Single edits to a minibinder against a Bacillales DUF4440 domain-containing protein

The starting design is an 88-residue helical minibinder that rests its third and fourth helices against a DUF4440 domain-containing protein from Bacillales. All structures and binding effects here are computed, and it would take experiments to confirm them.

Target sequence: MEESCIYEYEEKLRQAMVEGNVESLDNLISDNLTFVSPFGQIVTKEDDLNSHRLGIVNITDIEFINQKVISLEDGAVTITKARVQATVAGKQREDEMYYTRVWQKQKNGVQVISGHSSFVQE

Starting design: MTPEEKRRALREFFRISREIKDNGNLSNEEKMQRAAELFVRLSPDEKAAKKFAEKVLRKAKALGYKSPVLFFQFLLAYFYLVFGVDLQ

Predicted starting complex, target first:
Amino acid sequence: MEESCIYEYEEKLRQAMVEGNVESLDNLISDNLTFVSPFGQIVTKEDDLNSHRLGIVNITDIEFINQKVISLEDGAVTITKARVQATVAGKQREDEMYYTRVWQKQKNGVQVISGHSSFVQE
Amino acid sequence: MTPEEKRRALREFFRISREIKDNGNLSNEEKMQRAAELFVRLSPDEKAAKKFAEKVLRKAKALGYKSPVLFFQFLLAYFYLVFGVDLQ
Repeated sequence: MEESCIYEYEEKLRQAMVEGNVESLDNLISDNLTFVSPFGQIVTKEDDLNSHRLGIVNITDIEFINQKVISLEDGAVTITKARVQATVAGKQREDEMYYTRVWQKQKNGVQVISGHSSFVQE
Repeated sequence: MTPEEKRRALREFFRISREIKDNGNLSNEEKMQRAAELFVRLSPDEKAAKKFAEKVLRKAKALGYKSPVLFFQFLLAYFYLVFGVDLQ
């Protein structure tokens, strides 16, 4: 899969997360998503969409610092370092995060099927 | 509370929360209520923790208690991001 295509999907995901755009997230995320949170818990698509609907942790900005793309036949693995600003219970936080995402070509577009996030240890 | 005491509290929260999550005799609502009580008891600031837990429980009710993992994640996020407990 072309890297330029994957960078475009990564940007769509970034925008959807910042905007809390549940409809866009629904289109970008596989119904069979398995994602590992920075707290070591398995998160489904329903969990992820509901987190944005509830707004308890509200992402206000994401800046992609650098990205690596590992191309696969019908997908890609991305490793993204990001600066993330969020509000948690009315309090502002800024953290650097690593995201590993597995993107796969589907009938209805390219979707995230799995991933893992962690806080950068520096 | 010292940083070490905070880390110990968070580790205890993880341990007991796993027992709550794995208890097949509890409904999602019961799991969330027990986790909220535990969160408050172990938190460095019980007043702030109670206020937050009540907010998260109200939102969980609005979703019909469908996402217990998400509920636990919000409590963990508060420990890490607001109380400043280092997970490592």

The binder's helix 3 lies along target L54 and I56. Helix 4 runs from target N50 and S51, past Q41 and F39, to a patch around V88, R93 and F119. In the loop between these helices, binder S67 hydrogen-bonds to target D47 and N50. Each step makes one edit to the current lead, initially this design.

1. F72V shrinks a helix 4 phenylalanine that only grazes target Q41. In this binder, the edit is predicted to leave binding about the same, so it is not kept. Valine also just brushes Q41, which suggests that neither side chain contributes much in this pose.

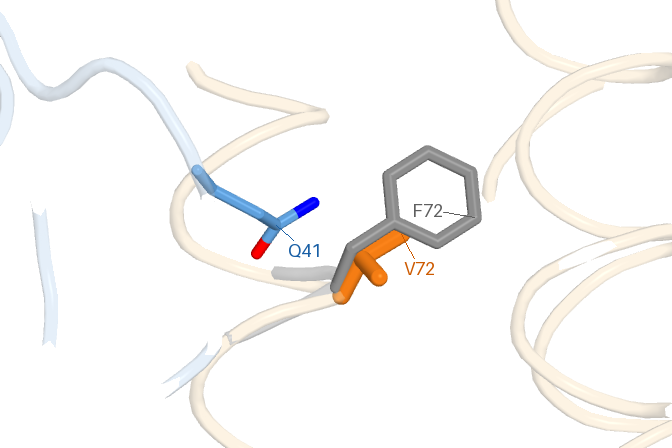
F72V beside target Q41, with the old side chain in gray, the new one in orange and target residues in blue. The close-ups each come from a single predicted structure, whose polar contacts are dashed; some don't hold up in repeat predictions, and the text doesn't count them.

2. V82M lengthens a helix 4 side chain that touches target V88 and K91. Computationally, the variant binds comparably to the current lead, which stays. Methionine finds no steady contact, so the valine's contacts are probably a minor part of the interface.

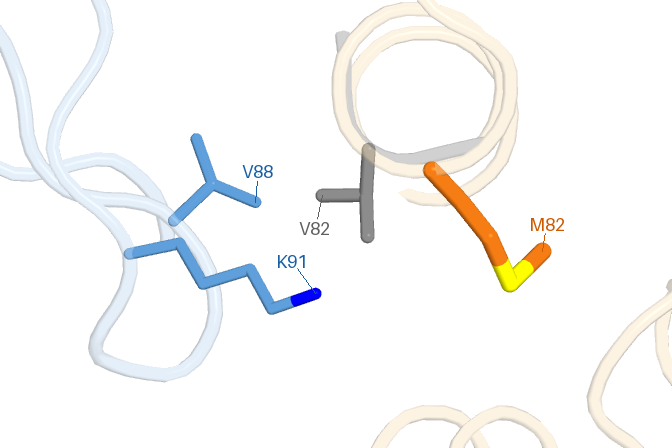
V82M with target V88 and K91.

3. K59T replaces a helix 3 lysine that lies against target L54 and I56 and hydrogen-bonds to the L54 backbone. The prediction classes it as affinity-neutral, and lysine stays. Threonine touches both residues without the hydrogen bond, suggesting that this bond is dispensable here.

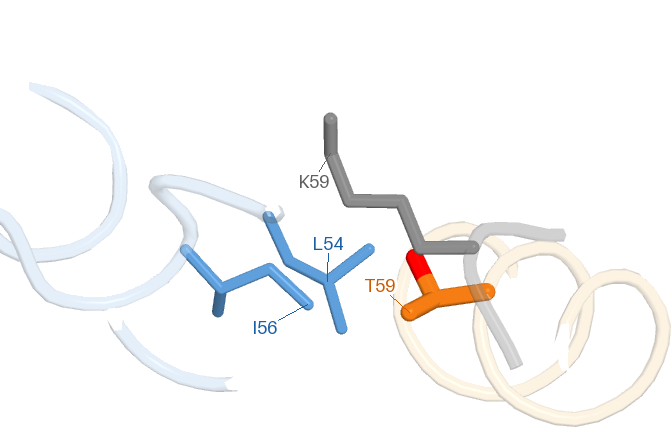
K59T with target L54 and I56.

4. Y80V removes a helix 4 aromatic ring that meets target F39 and F119. In this binder, the edit makes little difference to predicted binding and is set aside. Valine keeps F39 and loses F119, while binder V69 picks up target Q41 and binder Q73 picks up F39. Those gains may offset the loss.

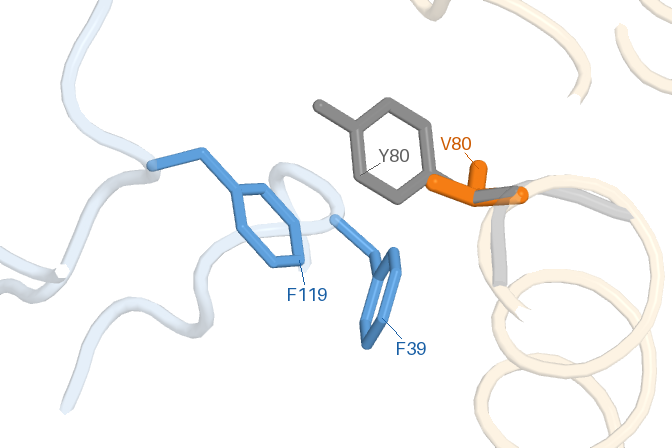
Y80V with target F39 and F119.

5. L70F puts a ring in place of the leucine that sits against target N50 and S51, early in helix 4. Computationally, the variant binds less well than the current lead and is dropped. Its pose is too uncertain to read contacts from, though a bulky, rigid ring may fit poorly against the target helix.

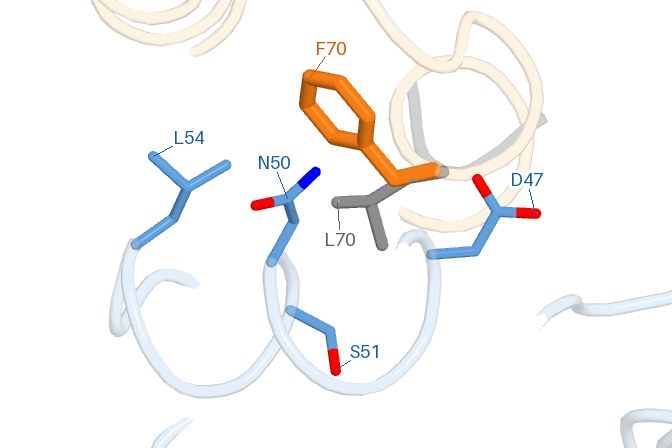
L70F with target D47, N50, S51 and L54.

6. Q73H changes a helix 4 glutamine that hydrogen-bonds to target S37 and touches Q41. It comes out as affinity-neutral in the modelling, so glutamine remains. Histidine gives up those interactions and leans on target F39, possibly an even trade of polar bonding for ring contact.

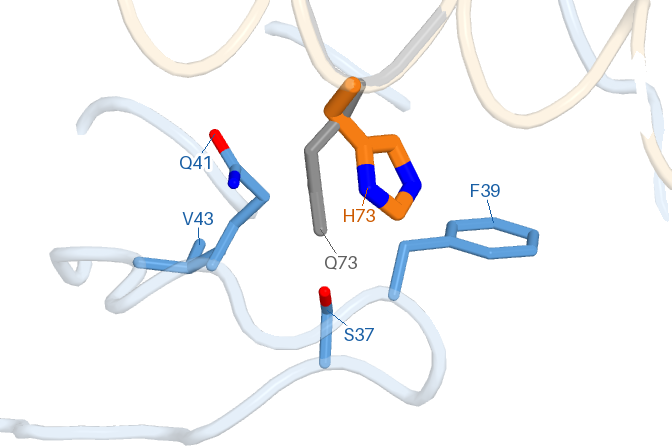
Q73H with target S37, F39, Q41 and V43.

7. L81I moves the side-chain branch of a helix 4 residue that touches target V88, R93 and F119 and hydrogen-bonds through its backbone to R93. In this binder, the edit greatly boosts predicted binding, and the variant becomes the current lead. Isoleucine lies against target A86, V88, K91, Q92 and R93, while binder Y80 now bonds to R93 through both backbone and side chain. Binder F52 shifts from target A89 to V88, and binder K59 loses its bond to L54. Branching nearer the backbone seems to fit these target strands better and settle the neighbouring tyrosine.

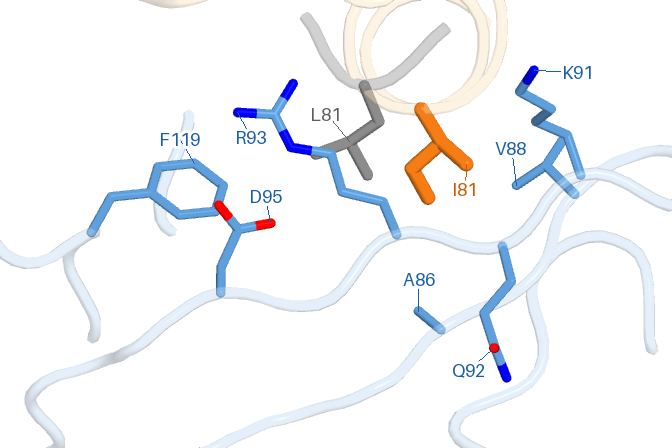
L81I with target A86, V88, K91, Q92, R93, D95 and F119.

8. Y80K replaces that tyrosine, which now contacts target F39, R93, D95 and F119 and hydrogen-bonds to R93 and D95. Computationally, the variant binds far less well than the current lead, so tyrosine stays. Lysine keeps F119 and the backbone bond to R93 and forms a salt bridge with D95, but it loses F39 and puts positive charge beside R93. Since valine was tolerated before L81I, the penalty may reflect charge repulsion, the tyrosine's expanded role, or both.

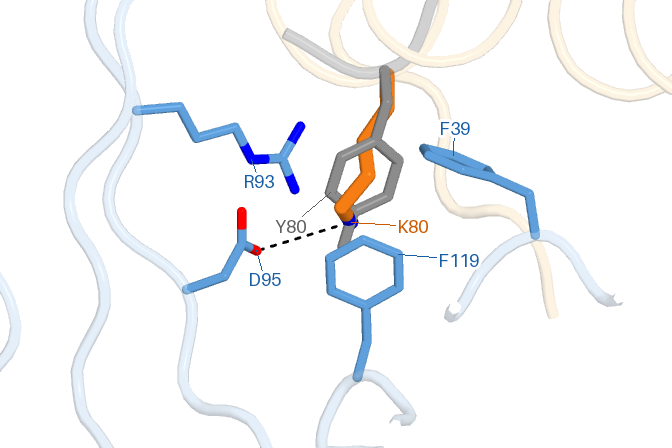
Y80K with target F39, R93, D95 and F119.

9. L70R swaps the helix 4 leucine against target N50 and S51 for a long, charged side chain. The prediction is strongly affinity-reducing, and the edit is discarded. No reliable pose emerges. Taken with L70F, this suggests that the site prefers a moderately sized aliphatic residue despite its polar surroundings.

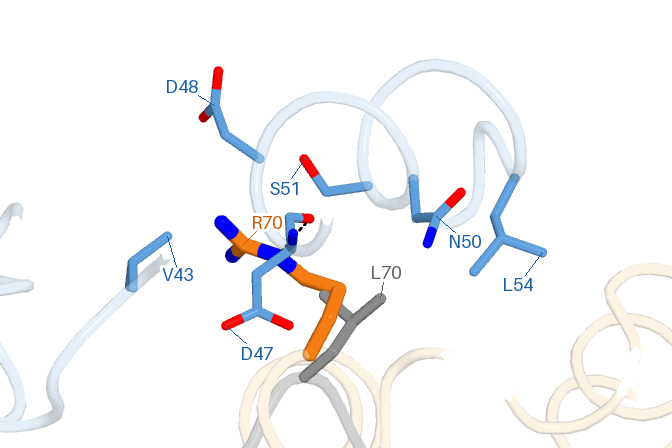
L70R with target V43, D47, D48, N50, S51 and L54.

10. V56F enlarges a helix 3 valine that rests on target I56. In this binder, the edit sharply reduces predicted binding and is not kept. The ring still reaches I56, but binder F52 slips from target V88 back to A89, binder F74 leaves target L54, and binder Y80 loses its backbone bond to R93. The extra bulk probably shifts the binder, at a cost that new contacts from its S67 do not repay.

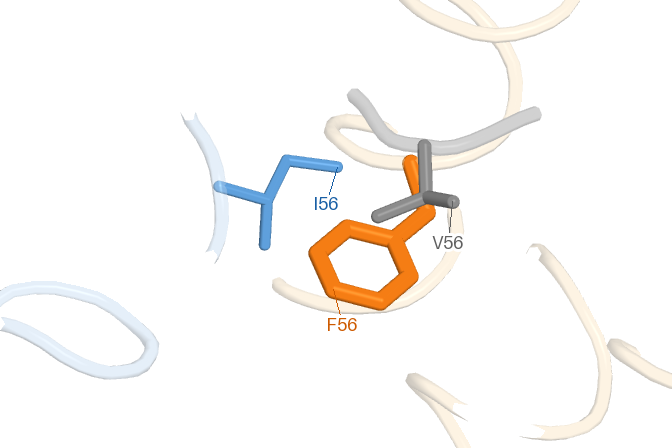
V56F with target I56.

11. V56R puts arginine at the same position facing target I56. Computationally, this variant compares very unfavorably with the current lead, and valine remains. The model cannot place it with confidence, so contacts offer no explanation. Both replacements are much larger than valine, which points to limited room.

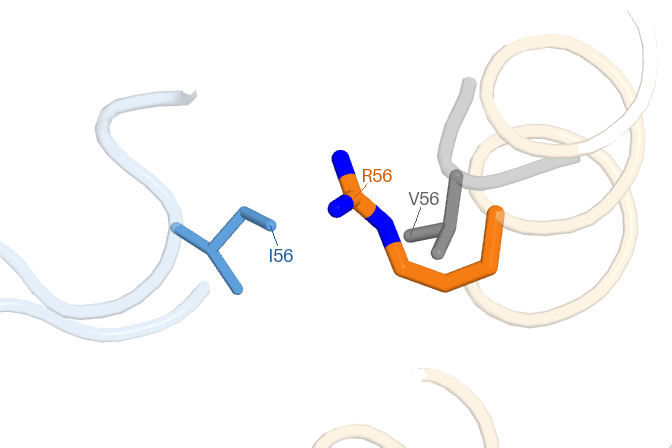
V56R with target I56.

12. Y65V changes a tyrosine with no steady target contact, in the loop between helices 3 and 4. It is classed as affinity-enhancing in the prediction and joins the current lead. Valine touches target N50, and binder L63 reaches target R53. Binder K59 regains its bond to the L54 backbone but stops resting on L54 and I56, and binder I81 loses target A86. A compact residue may let the loop sit closer to the target helix.

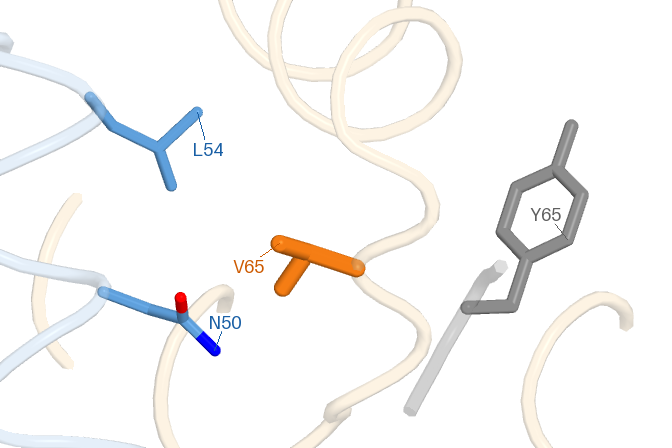
Y65V with target N50 and L54, the old binder laid onto the new pose.

13. F14K puts a charge on helix 1, where phenylalanine skims target F39. In this binder, the edit leaves modelled binding essentially unchanged and is not carried forward. Lysine makes no lasting contact, and target R93 loses its bond to the binder's Y80 backbone and its salt bridge with binder D86. Apparently those losses are tolerable here.

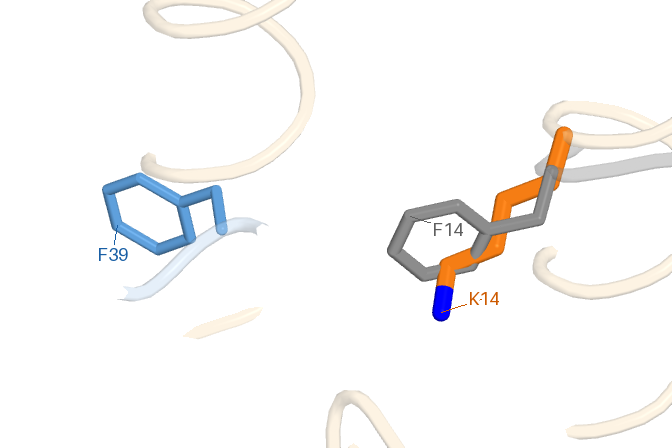
F14K with target F39.

14. F72V is now tried with I81 and V65 in place, the phenylalanine still only grazing target Q41. Computationally, the variant binds much like the current lead, which is retained. Valine's contact with Q41 is equally marginal, the likely reason that little changes.

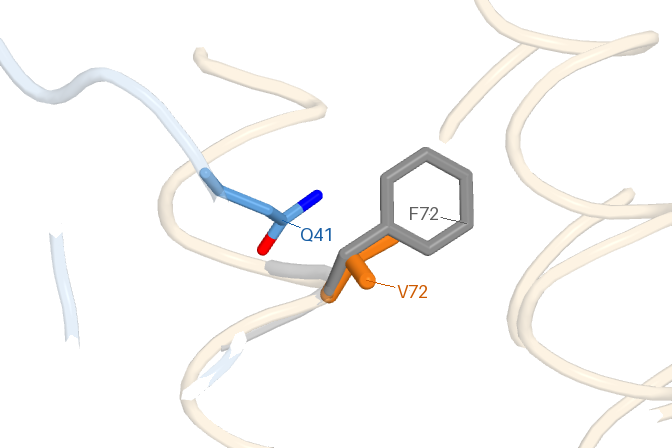
F72V with target Q41.

15. L10F enlarges a helix 1 leucine that has no consistent contact with the target. The computed effect is affinity-enhancing, and the edit is kept. The new ring reaches target F39, which binder L87 leaves. Binder K59 returns to target I56, and target R93 exchanges its salt bridge with binder D86 for a bond to the V85 backbone. Contact between the aromatic rings plausibly gives helix 1 a foothold.

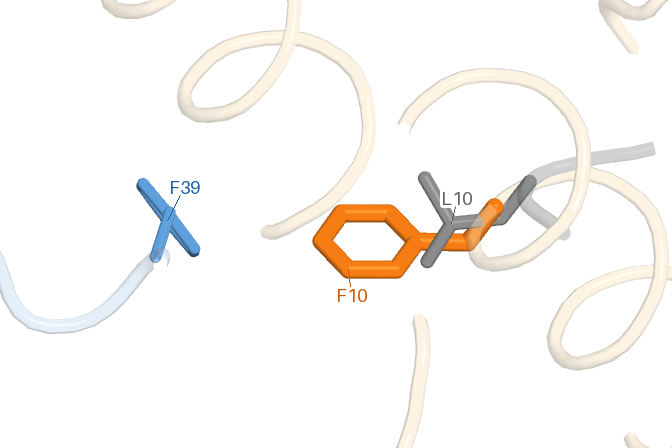
L10F with target F39.

16. F72V is made on the lead that carries F10, where F72 again just brushes target Q41. In this binder, the edit boosts predicted binding and is carried forward. Valine now sits against Q41, and the binder's V69 backbone hydrogen-bonds to it, while binder Q73 loses its packing there. Binder F14 moves from target F39 to G40 and Q41. Only L10F separates this from step 14, so the benefit appears to depend on it. Perhaps, with F10 on F39, removing the ring at 72 lets F14 settle beside Q41.

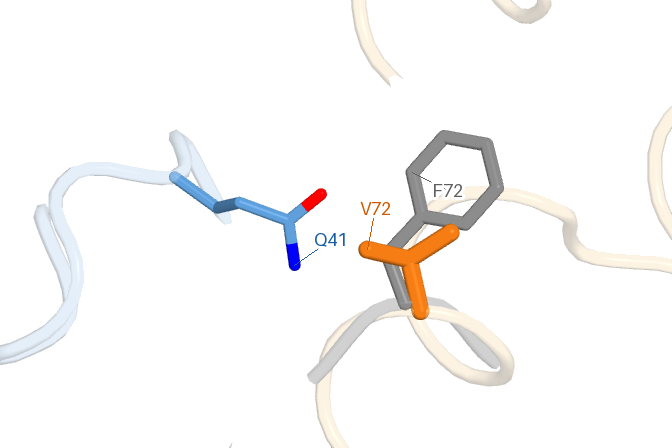
F72V with target Q41.

17. F14I replaces the helix 1 ring now lying on target G40 and Q41. The prediction is affinity-neutral, and the current lead stands. Isoleucine only skims target F39 and Q41. Binder V69 and Q73 lose their hydrogen bonds to Q41, though Q73 nestles against it again. Position 14 therefore does not seem to need a ring.

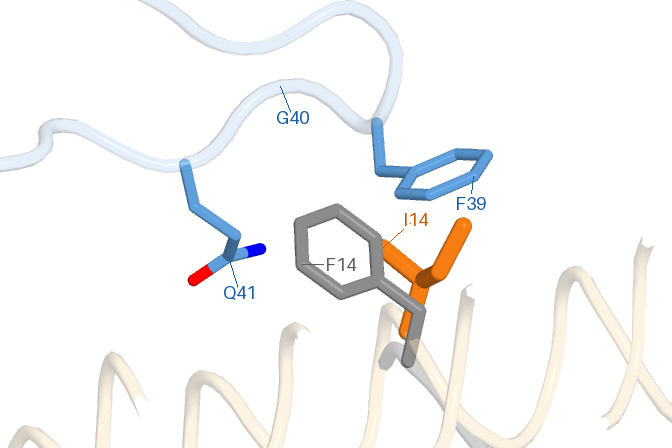
F14I with target F39, G40 and Q41.

The best design of the series carries L10F, Y65V, F72V and L81I. It has a confidently modelled interface and is predicted to bind far better than the start.

Final design: MTPEEKRRAFREFFRISREIKDNGNLSNEEKMQRAAELFVRLSPDEKAAKKFAEKVLRKAKALGVKSPVLFVQFLLAYFYIVFGVDLQ

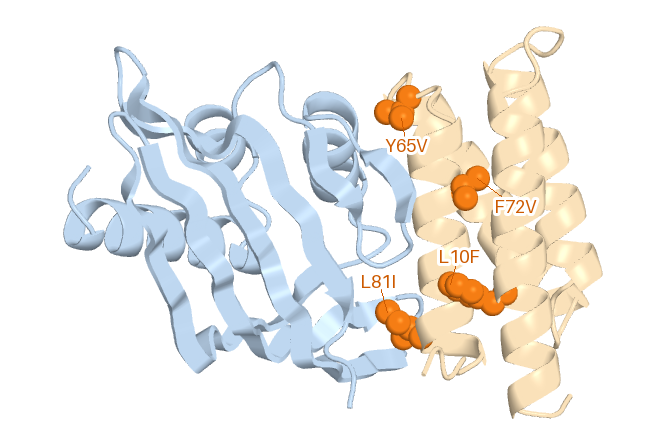
The whole final complex, with the target in pale blue, the binder in pale orange and the side chains that differ from the start as orange spheres.

Against this target, the predictions favor closely fitted hydrophobic side chains supported by hydrogen bonds. The largest gain comes from isoleucine at binder position 81, against target V88 and K91 to R93, with binder Y80 alongside bonding to R93 and D95. They also favor phenylalanine at binder position 10 for target F39, a compact valine at 65 for target N50 and, once F10 is present, valine at 72 for target Q41.

Binder V56, facing target I56, and L70, facing N50 and S51, are best left as modest aliphatic residues. Phenylalanine or arginine at either position lowers predicted binding, as does lysine at 80 beside target R93. Binder positions 14, 59, 73 and 82 tolerate the replacements tried, but as position 72 shows, an edit that is neutral in one design can matter once another part of the interface changes.